The site on this YwpF-like protein from Alkalihalobacillus poses a mixed chemical problem. Its helices present a strip of hydrophobic side chains, edged by many acidic residues and a few lysines, with polar loops nearby. A binder has to cover the nonpolar surface while accommodating the charges around it, which are costly to strip of water unless they find a partner.

The target sequence is: MKTFKLYSIYLLKGKSGKLTHYPLKLERGLIINMENSKQTWLIEAVVEKEQFAFFNEVQQEDKDLLIDVVISRKDNYPATLITKVSEITQLSSGISILMKGNLILGKDEVLEDVVEDLVDENYKGPEFIDEFKRRKANLTAHSQRTLDEVYEDLLKKDDYRLV

The starting design, an 88-residue minibinder, is: MKKKDKKFFKNIKKHLKLLKQIREIAKELGDSGFPYEELLEALLAIYMWRYYNDDEGNEKKSKKKLKELIKELEKKKEALKKKIEEKQ

Predicted structure:
């Protein structure tokens, strides 16, 4: 079991078949890789009280929520998880949201996106390698193409009730 | 686009797809230690070295290195497939 600090968290919400990033103002957060047979991740995020109605609705309707997180430091690779809201706790100055879920997209998928983009942009020879190294040092998010593909795949499966 | 460039991009896409397939099998097995990034960079280095070095001697070396890497990737793919079949 490995515990890390959250640097940032975004909600991914579907609109017209396209995922949109919505930033959450994060007071503090933790993410835990349980390292169990189900490959479970736990996410605790302390956010503004104004978010209560949204997360309460997600929990009460037992919906699945896509999130995009950066772990530990700003320059770390983004991770995309499919989660359910497990607990909501009122605090004096905010709310604590506990989510449980699985990793869908990690570092390897970000690197795939970079390579595919460089191929599509017709980078050649040394310029390809130089640009790959530059983008790898500055990874920020999965491509919209990759996120939209994941979203469509999740919608086709009857396993998920996405927000 | 030059004919050399078109063939280059066709071939690299094929081998990137192979690497992606292997990674997806490893992910299904829960293999958190699969060295995707290392293999990706090795493949890219070979292809970029080939792009730079198009004389006869360098082409033979890069072609041999590429064949060896692809052979190892196919071997990994088959080994991982057998592990999936054994778990079912």
């Amino acid at each position: 079991m490995k515990t890390f600090k959250l640097y940032s968290i975004y909600l991914l919400k579907g609109k017209s078949g396209k995922l949109t990033h919505y930033p959450l103002k994060l007071e503090r957060g933790l993410i835990i890789n349980m390292e169990n047979s189900k490959q479970t991740w736990l996410i605790e995020a302390v956010v503004e009280k104004e978010q209560f109605a949204f997360f309460n609705e997600v929990q009460q309707e037992d919906k699945d929520l896509l999130i995009d997180v950066v772990i530990s430091r700003k320059d770390n690779y983004p991770a995309t998880l499919i989660t359910k809201v497990s607990e909501i706790t009122q605090l004096s100055s905010g709310i604590s949201i506990l989510m449980k879920g699985n990793l869908i997209l990690g570092k390897d998928e970000v690197l795939e996106d970079v390579v595919e983009d460089l191929v599509d942009e017709n980078y050649k020879g040394p310029e390809f390698i130089d640009e790959f190294k530059r983008r790898k040092a500055n990874l920020t998010a999965h491509s919209q193409r990759t996120l939209d593909e994941v979203y469509e795949d999740l919608l086709k499966k009857d396993d998920y009730r996405l927000v | 686009m030059k004919k050399k460039d078109k063939k280059f991009f066709k071939n690299i896409k094929k081998h990137l797809k192979l690497l992606k397939q292997i990674r997806e099998i490893a992910k299904e097995l829960g293999d958190s230690g699969f060295p995707y990034e290392e293999l990706l960079e090795a493949l890219l280095a070979i292809y970029m070295w080939r792009y730079y070095n198009d004389d006869e001697g360098n082409e033979k070396k890069s072609k041999k290195k590429l064949k060896e890497l692809i052979k190892e990737l196919e071997k990994k793919k088959e080994a991982l497939k057998k592990k999936i079949e054994e778990k079912q």

All structures and binding outcomes described here are computed predictions, and none is a measurement.

In the starting model, helix 1 of the binder runs along the target from K124, past V119 and V115, to the acidic D108, E109 and E112. Helix 2 covers the target's L111, V115, F128 and F132 and reaches P126. Each step below mutates the baseline, meaning the best design so far, and is compared with it.

## Step 1: K27R

K27R, in binder helix 1, is predicted to be helpful. The lysine forms a salt bridge with the target's E109 and a hydrogen bond to the backbone of I104. Arginine gives up the backbone bond but pairs with both D108 and E109, plausibly because its broad guanidinium group can span neighbouring carboxylates. Elsewhere, binder R23 also reaches D108 and binder S32 hydrogen-bonds to the target's K2 and E35, while binder F9 loses contact with N122. R27 enters the baseline.

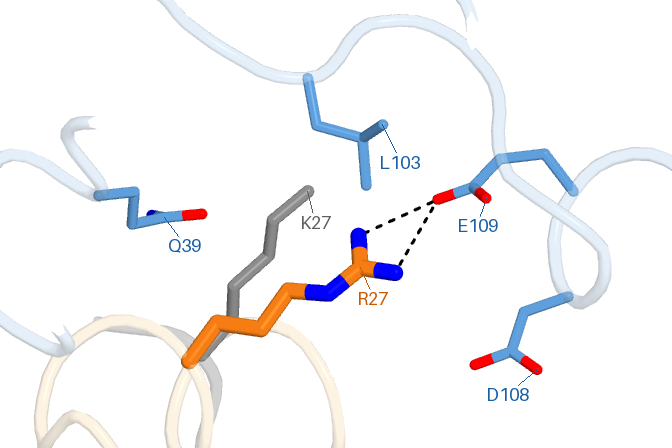
K27R near target Q39, L103, D108 and E109, with the old binder laid onto the new pose; the old side chain is gray, the new one orange and the target's residues blue. Each close-up shows one of several predicted models, with close polar atoms joined by dashes; the description keeps to bonds found in a majority of the models.

## Step 2: G30F, Y36F and E41D

Together, G30F, Y36F and E41D are predicted to be very harmful. The variant has no reliable placement on the target, so only the old contacts can guide an explanation. Binder G30, in a loop, just grazes the target's E35. In helix 2, Y36 rests on D108 and E112 and hydrogen-bonds to E112, while E41 lies against F132 and pairs with K136. The mutations add bulk to the loop, remove a hydroxyl and shorten an acidic side chain, and any of these could be responsible. None is kept.

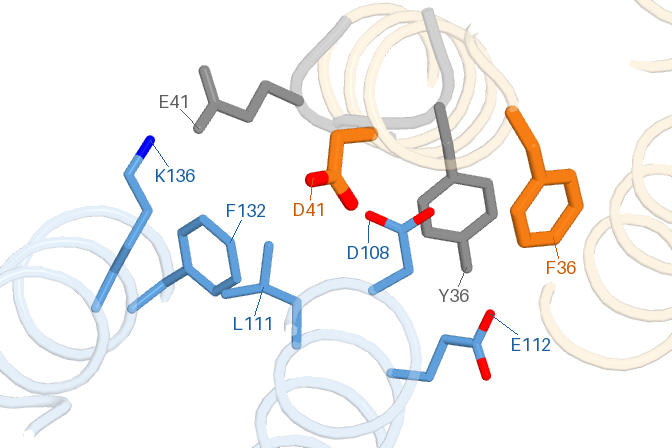
E41D and Y36F, laid onto the earlier pose, with target D108, L111, E112, F132 and K136.

## Step 3: Y52V

A strongly harmful effect is predicted for Y52V. The tyrosine, in binder helix 2, lies against the target's P126, and with valine the complex cannot be modelled with confidence. Aromatic rings stack well on proline, whereas valine is short and less comfortable in a helix. Losing this cover at the edge of the site is a likely cause, and Y52 stays.

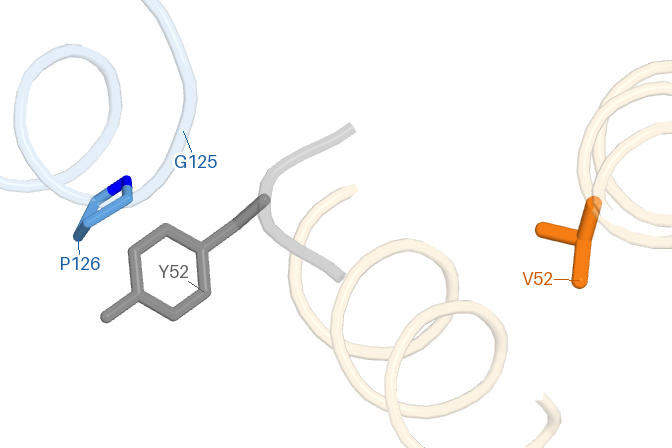
Y52V, laid onto the earlier pose, beside target G125 and P126.

## Step 4: Y36R

Y36R is predicted to be very harmful, and no dependable pose emerges. Arginine might seem a natural partner for the target's D108 and E112, but the tyrosine it replaces offers them a flat packing surface as well as a hydrogen bond to E112. The result suggests that complementary charge cannot substitute for that fit. The baseline retains Y36.

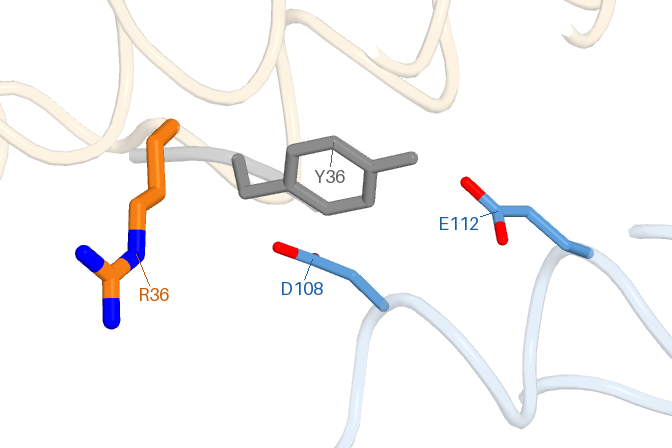
Y36R beside target D108 and E112.

## Step 5: I84E

The mutation I84E, in binder helix 3, is predicted to be helpful. Neither residue makes steady contact with the target, so direct interactions do not explain the gain. Along helix 1, F9 now touches the target's N122 and Y123, and I12 meets V119. Meanwhile, binder R23 and R27 lose their salt bridges to D108, and S32 its hydrogen bond to E35. The binder may be settling slightly differently on the site. E84 is carried forward.

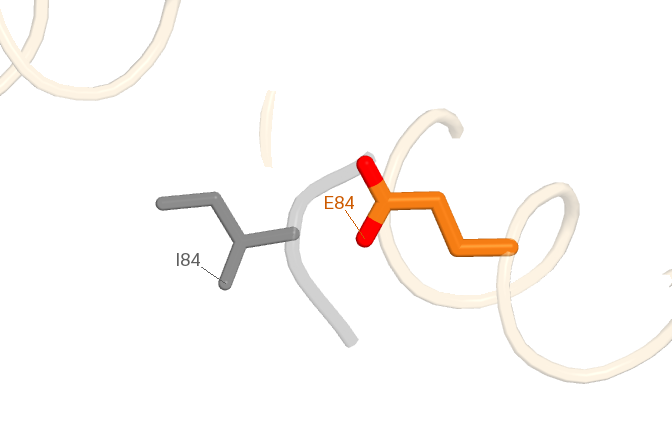
I84E, with the old binder laid onto the new pose and no target residue close enough to be drawn.

## Step 6: F9N, K13R and S32T

The combination of F9N, K13R and S32T is predicted to be harmless, leaving the design about level with the baseline. Binder F9 lies across the target's V119, N122, Y123 and K124. Asparagine retains the V119 contact and trades the remaining packing for a hydrogen bond to K124. R13, like the lysine, touches V119 and pairs with D120, and neither residue at loop position 32 engages the target steadily. Binder F8 gains contact with K124 and Y51 with P126, while D5 loses its salt bridge to K124. Gains and losses may cancel, and the baseline is unchanged.

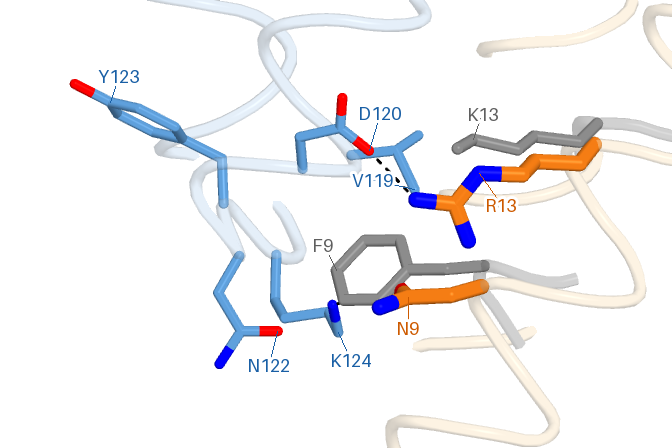
F9N and K13R with target V119, D120, N122, Y123 and K124.

## Step 7: L80F

On this baseline, L80F is predicted to be highly harmful. The leucine, in binder helix 3, has no steady target contact, yet the variant lacks a convincing pose. No lost contact accounts for this. The larger ring may be hard to accommodate among its present neighbours, although that is conjecture. The mutation is set aside.

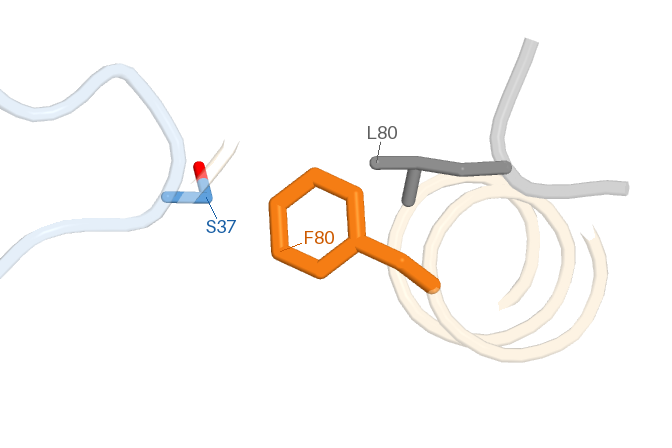
L80F, laid onto the earlier pose, near target S37.

## Step 8: D5Y, F9L and L40F

For D5Y, F9L and L40F together, the prediction is a very harmful effect. In helix 1, Y5 still touches the target's K124 but cannot form the aspartate's salt bridge, and L9 reaches only V119. In helix 2, F40 keeps the leucine's contacts with L111, V115 and F132 and adds E112. However, binder L44 loses V115 and F128, and I12 loses V119. The larger ring may prop its neighbours away from the target, but its effect cannot be separated from the losses in helix 1. All three are dropped.

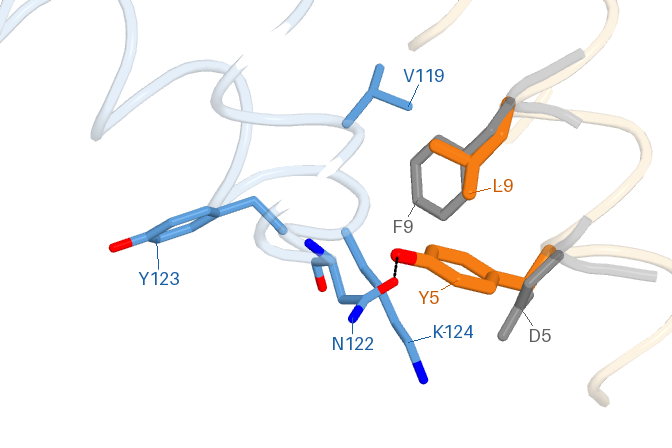
F9L and D5Y, with the old binder laid onto the new pose, near target V119, N122, Y123 and K124.

## Step 9: F9N, Y36T and L80F

Combining F9N, Y36T and L80F is predicted to be severely harmful, with no trustworthy model of the complex. Binder position 9 gives up the ring that covers target V119 and the adjoining loop, and threonine at 36 is probably too short to reproduce tyrosine's bond to E112. Since L80F alone is already predicted to be very harmful on this baseline, the step says little about the other two. The baseline stands.

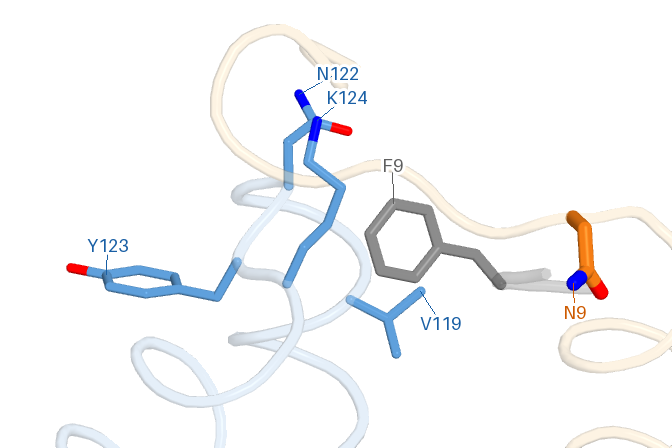
F9N, laid onto the earlier pose, with target V119, N122, Y123 and K124.

## Step 10: L40V

Despite its conservative chemistry, L40V is predicted to be very harmful. Binder L40 sits among the target's L111, V115 and F132, in the hydrophobic heart of the site, and the valine variant finds no well-defined position. A shorter, β-branched side chain probably leaves a gap and weakens helix 2. Together with the phenylalanine in step 8, this suggests that size and shape matter here as well as hydrophobicity. L40 remains.

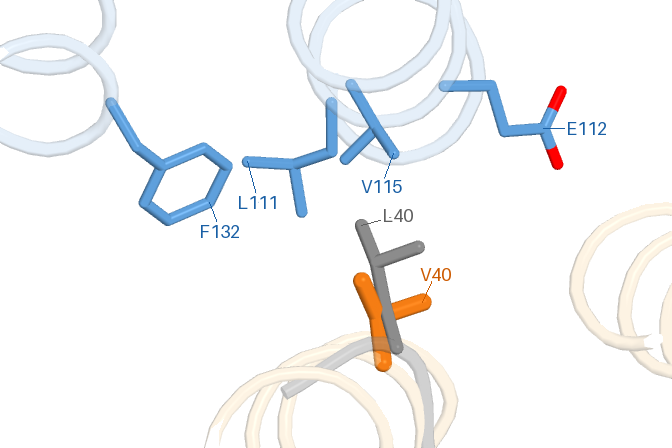
L40V among target L111, E112, V115 and F132.

## Step 11: F9D, E56D and S62M

The set F9D, E56D and S62M is predicted to be strongly harmful and yields no reliable pose. Binder E56 and S62, in helix 3, have no steady target contacts, which makes F9D the most obvious suspect. The asparagine of step 6 is similar in size but neutral, whereas aspartate would bring a charge against the target's V119, close to the acidic D120. Effects on helix 3 cannot be excluded, and nothing is retained.

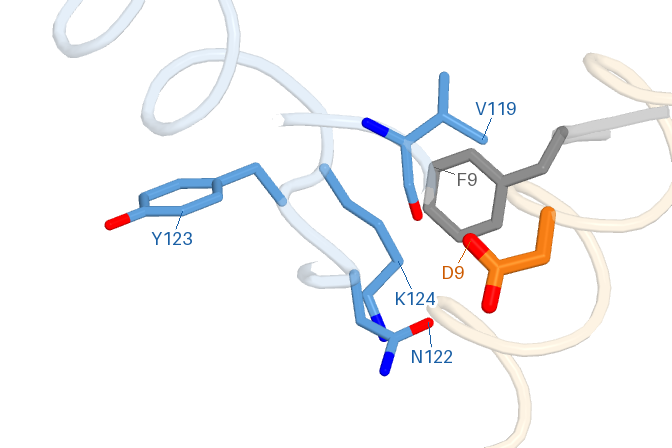
F9D, laid onto the earlier pose, with target V119, N122, Y123 and K124.

## Step 12: I12V, K13R and A45N

Jointly, I12V, K13R and A45N are predicted to be helpful. In helix 1, V12 preserves the contact with target V119, and R13 preserves both its own V119 contact and the salt bridge to D120. In helix 2, N45 brushes I129, where alanine made no steady contact. Binder R27 regains its pairing with D108, and E41 settles against F132. These small adjustments suggest better overall seating, though no single mutation can take the credit. All three join the baseline.

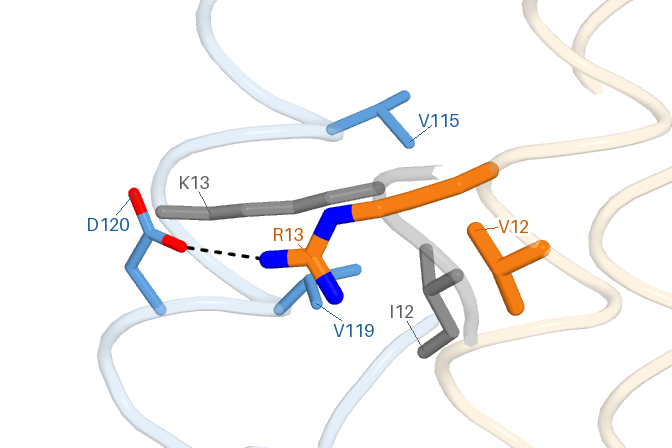
K13R and I12V beside target V115, V119 and D120.

## Step 13: R27Y, E28Y and Y36F

A very harmful outcome is predicted for R27Y, E28Y and Y36F. Binder Y27 forfeits the salt bridges to the target's D108 and E109 and only skims N36, Q39 and D108. Y28, like the glutamate, makes little contact. F36 packs where tyrosine did but cannot hydrogen-bond to E112. Binder R13, K20 and R23 pick up salt bridges to E116, E112 and D108 respectively, while K20 loses E116, R23 its packing on E109, and V12 its contact with V119. The rearrangement apparently cannot make up for the polar partners removed from the acidic patch, and the variant is discarded.

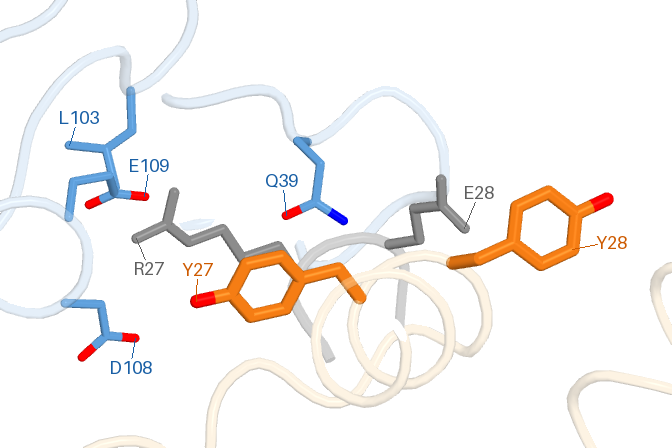
R27Y and E28Y near target Q39, L103, D108 and E109.

## Step 14: E28Q, K61A and L80F

Introduced together, E28Q, K61A and L80F are predicted to be helpful. Binder Q28, like the glutamate, lightly touches the target's N36, S37 and Q39, and position 61 has no steady contact before or after. F80, however, now rests on N36 and S37. Binder E84 joins it there, and E24 hydrogen-bonds to Q39, so the interface extends over this polar loop.

The contrast with step 7 shows that the effect of L80F depends on context. Its companions here, or the mutations from step 12, may let the ring settle against the loop, but the comparison cannot say which. All three mutations are carried forward.

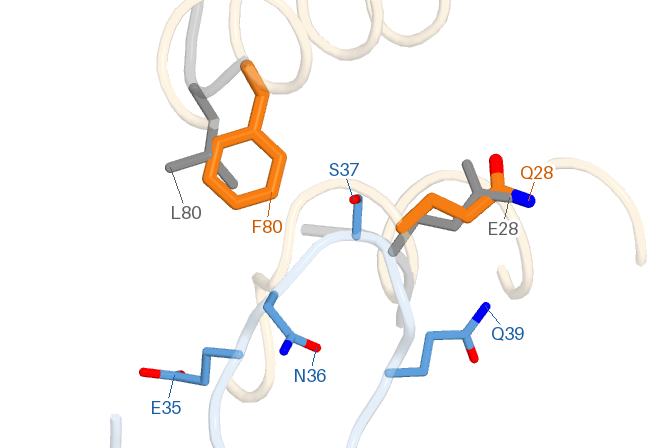
E28Q and L80F with target E35, N36, S37 and Q39.

## Step 15: W49Y

W49Y, in binder helix 2, is predicted to be harmless, with no clear gain. Tyrosine packs against the target's P126 and I129, where tryptophan had no steady contact. Binder M48 shifts from P126 to F128 and Y52 gains K124, but Y51 loses K124 and G125, and E37 comes close to the like-charged D108. Contact seems to be redistributed without net benefit, so W49 stays.

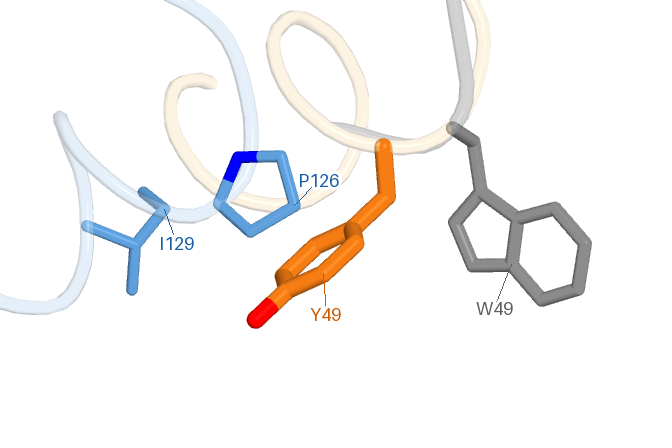
W49Y beside target P126 and I129.

## Step 16: R13E

The charge reversal R13E is predicted to be very harmful, leaving no credible pose. Binder R13, like the original lysine, lies against the target's V119 and pairs with D120. Glutamate would replace that attraction with repulsion, the likely reason for the outcome. R13 is retained.

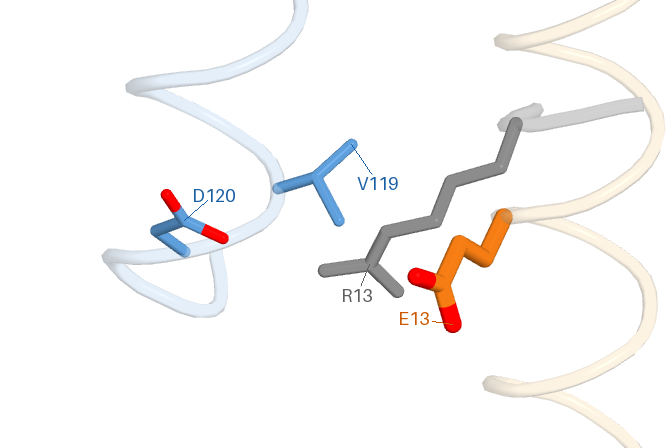
R13E, laid onto the earlier pose, beside target V119 and D120.

## The resulting design

The best design comes from step 14 and carries I12V, K13R, K27R, E28Q, A45N, K61A, L80F and I84E. It is predicted to be far better than the starting design, and its interface is modelled with confidence.

Its sequence is: MKKKDKKFFKNVRKHLKLLKQIREIARQLGDSGFPYEELLEALLNIYMWRYYNDDEGNEKASKKKLKELIKELEKKKEAFKKKEEEKQ

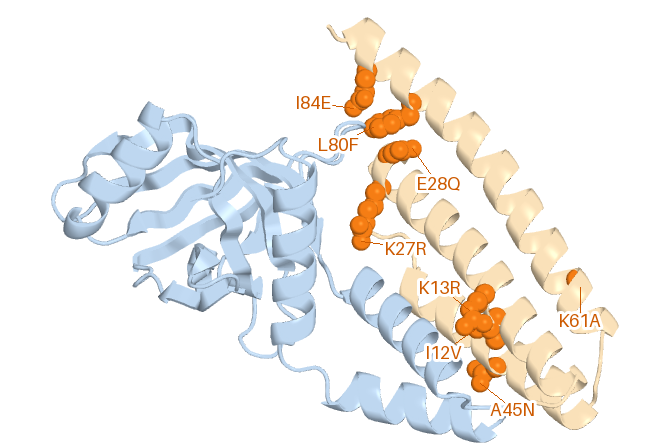
The whole final complex, with the target pale blue, the binder pale orange and side chains that differ from the start as orange spheres.

## What the target asks of a binder

The predictions favor closely fitted hydrophobic side chains at the centre, with binder L40 and L44 covering the target's L111, V115, F128 and F132. M48, Y51 and an aromatic at 52 continue the cover around G125 and P126. Binder F9 and V12 meet V119, although a neutral polar residue at 9 is tolerated in one combination.

Along the acidic edge, they favor positive residues at binder 13, 20, 23 and 27, especially arginine at 27, and tyrosine at 36 for its packing and hydrogen bond to E112. Binder D5, E37 and E41 complement the target's lysines, though none is tested alone. F80 and E84 can extend the interface onto target N36 and S37, but the phenylalanine is favored only in suitable surroundings.

The predictions argue against valine at binder 40 or 52, arginine at 36 and a negative charge at 13. With less certainty, because the evidence comes from combined mutations, they also disfavor extra bulk at 40, an acid at 9, and losing the charge at 27 or the hydroxyl at 36.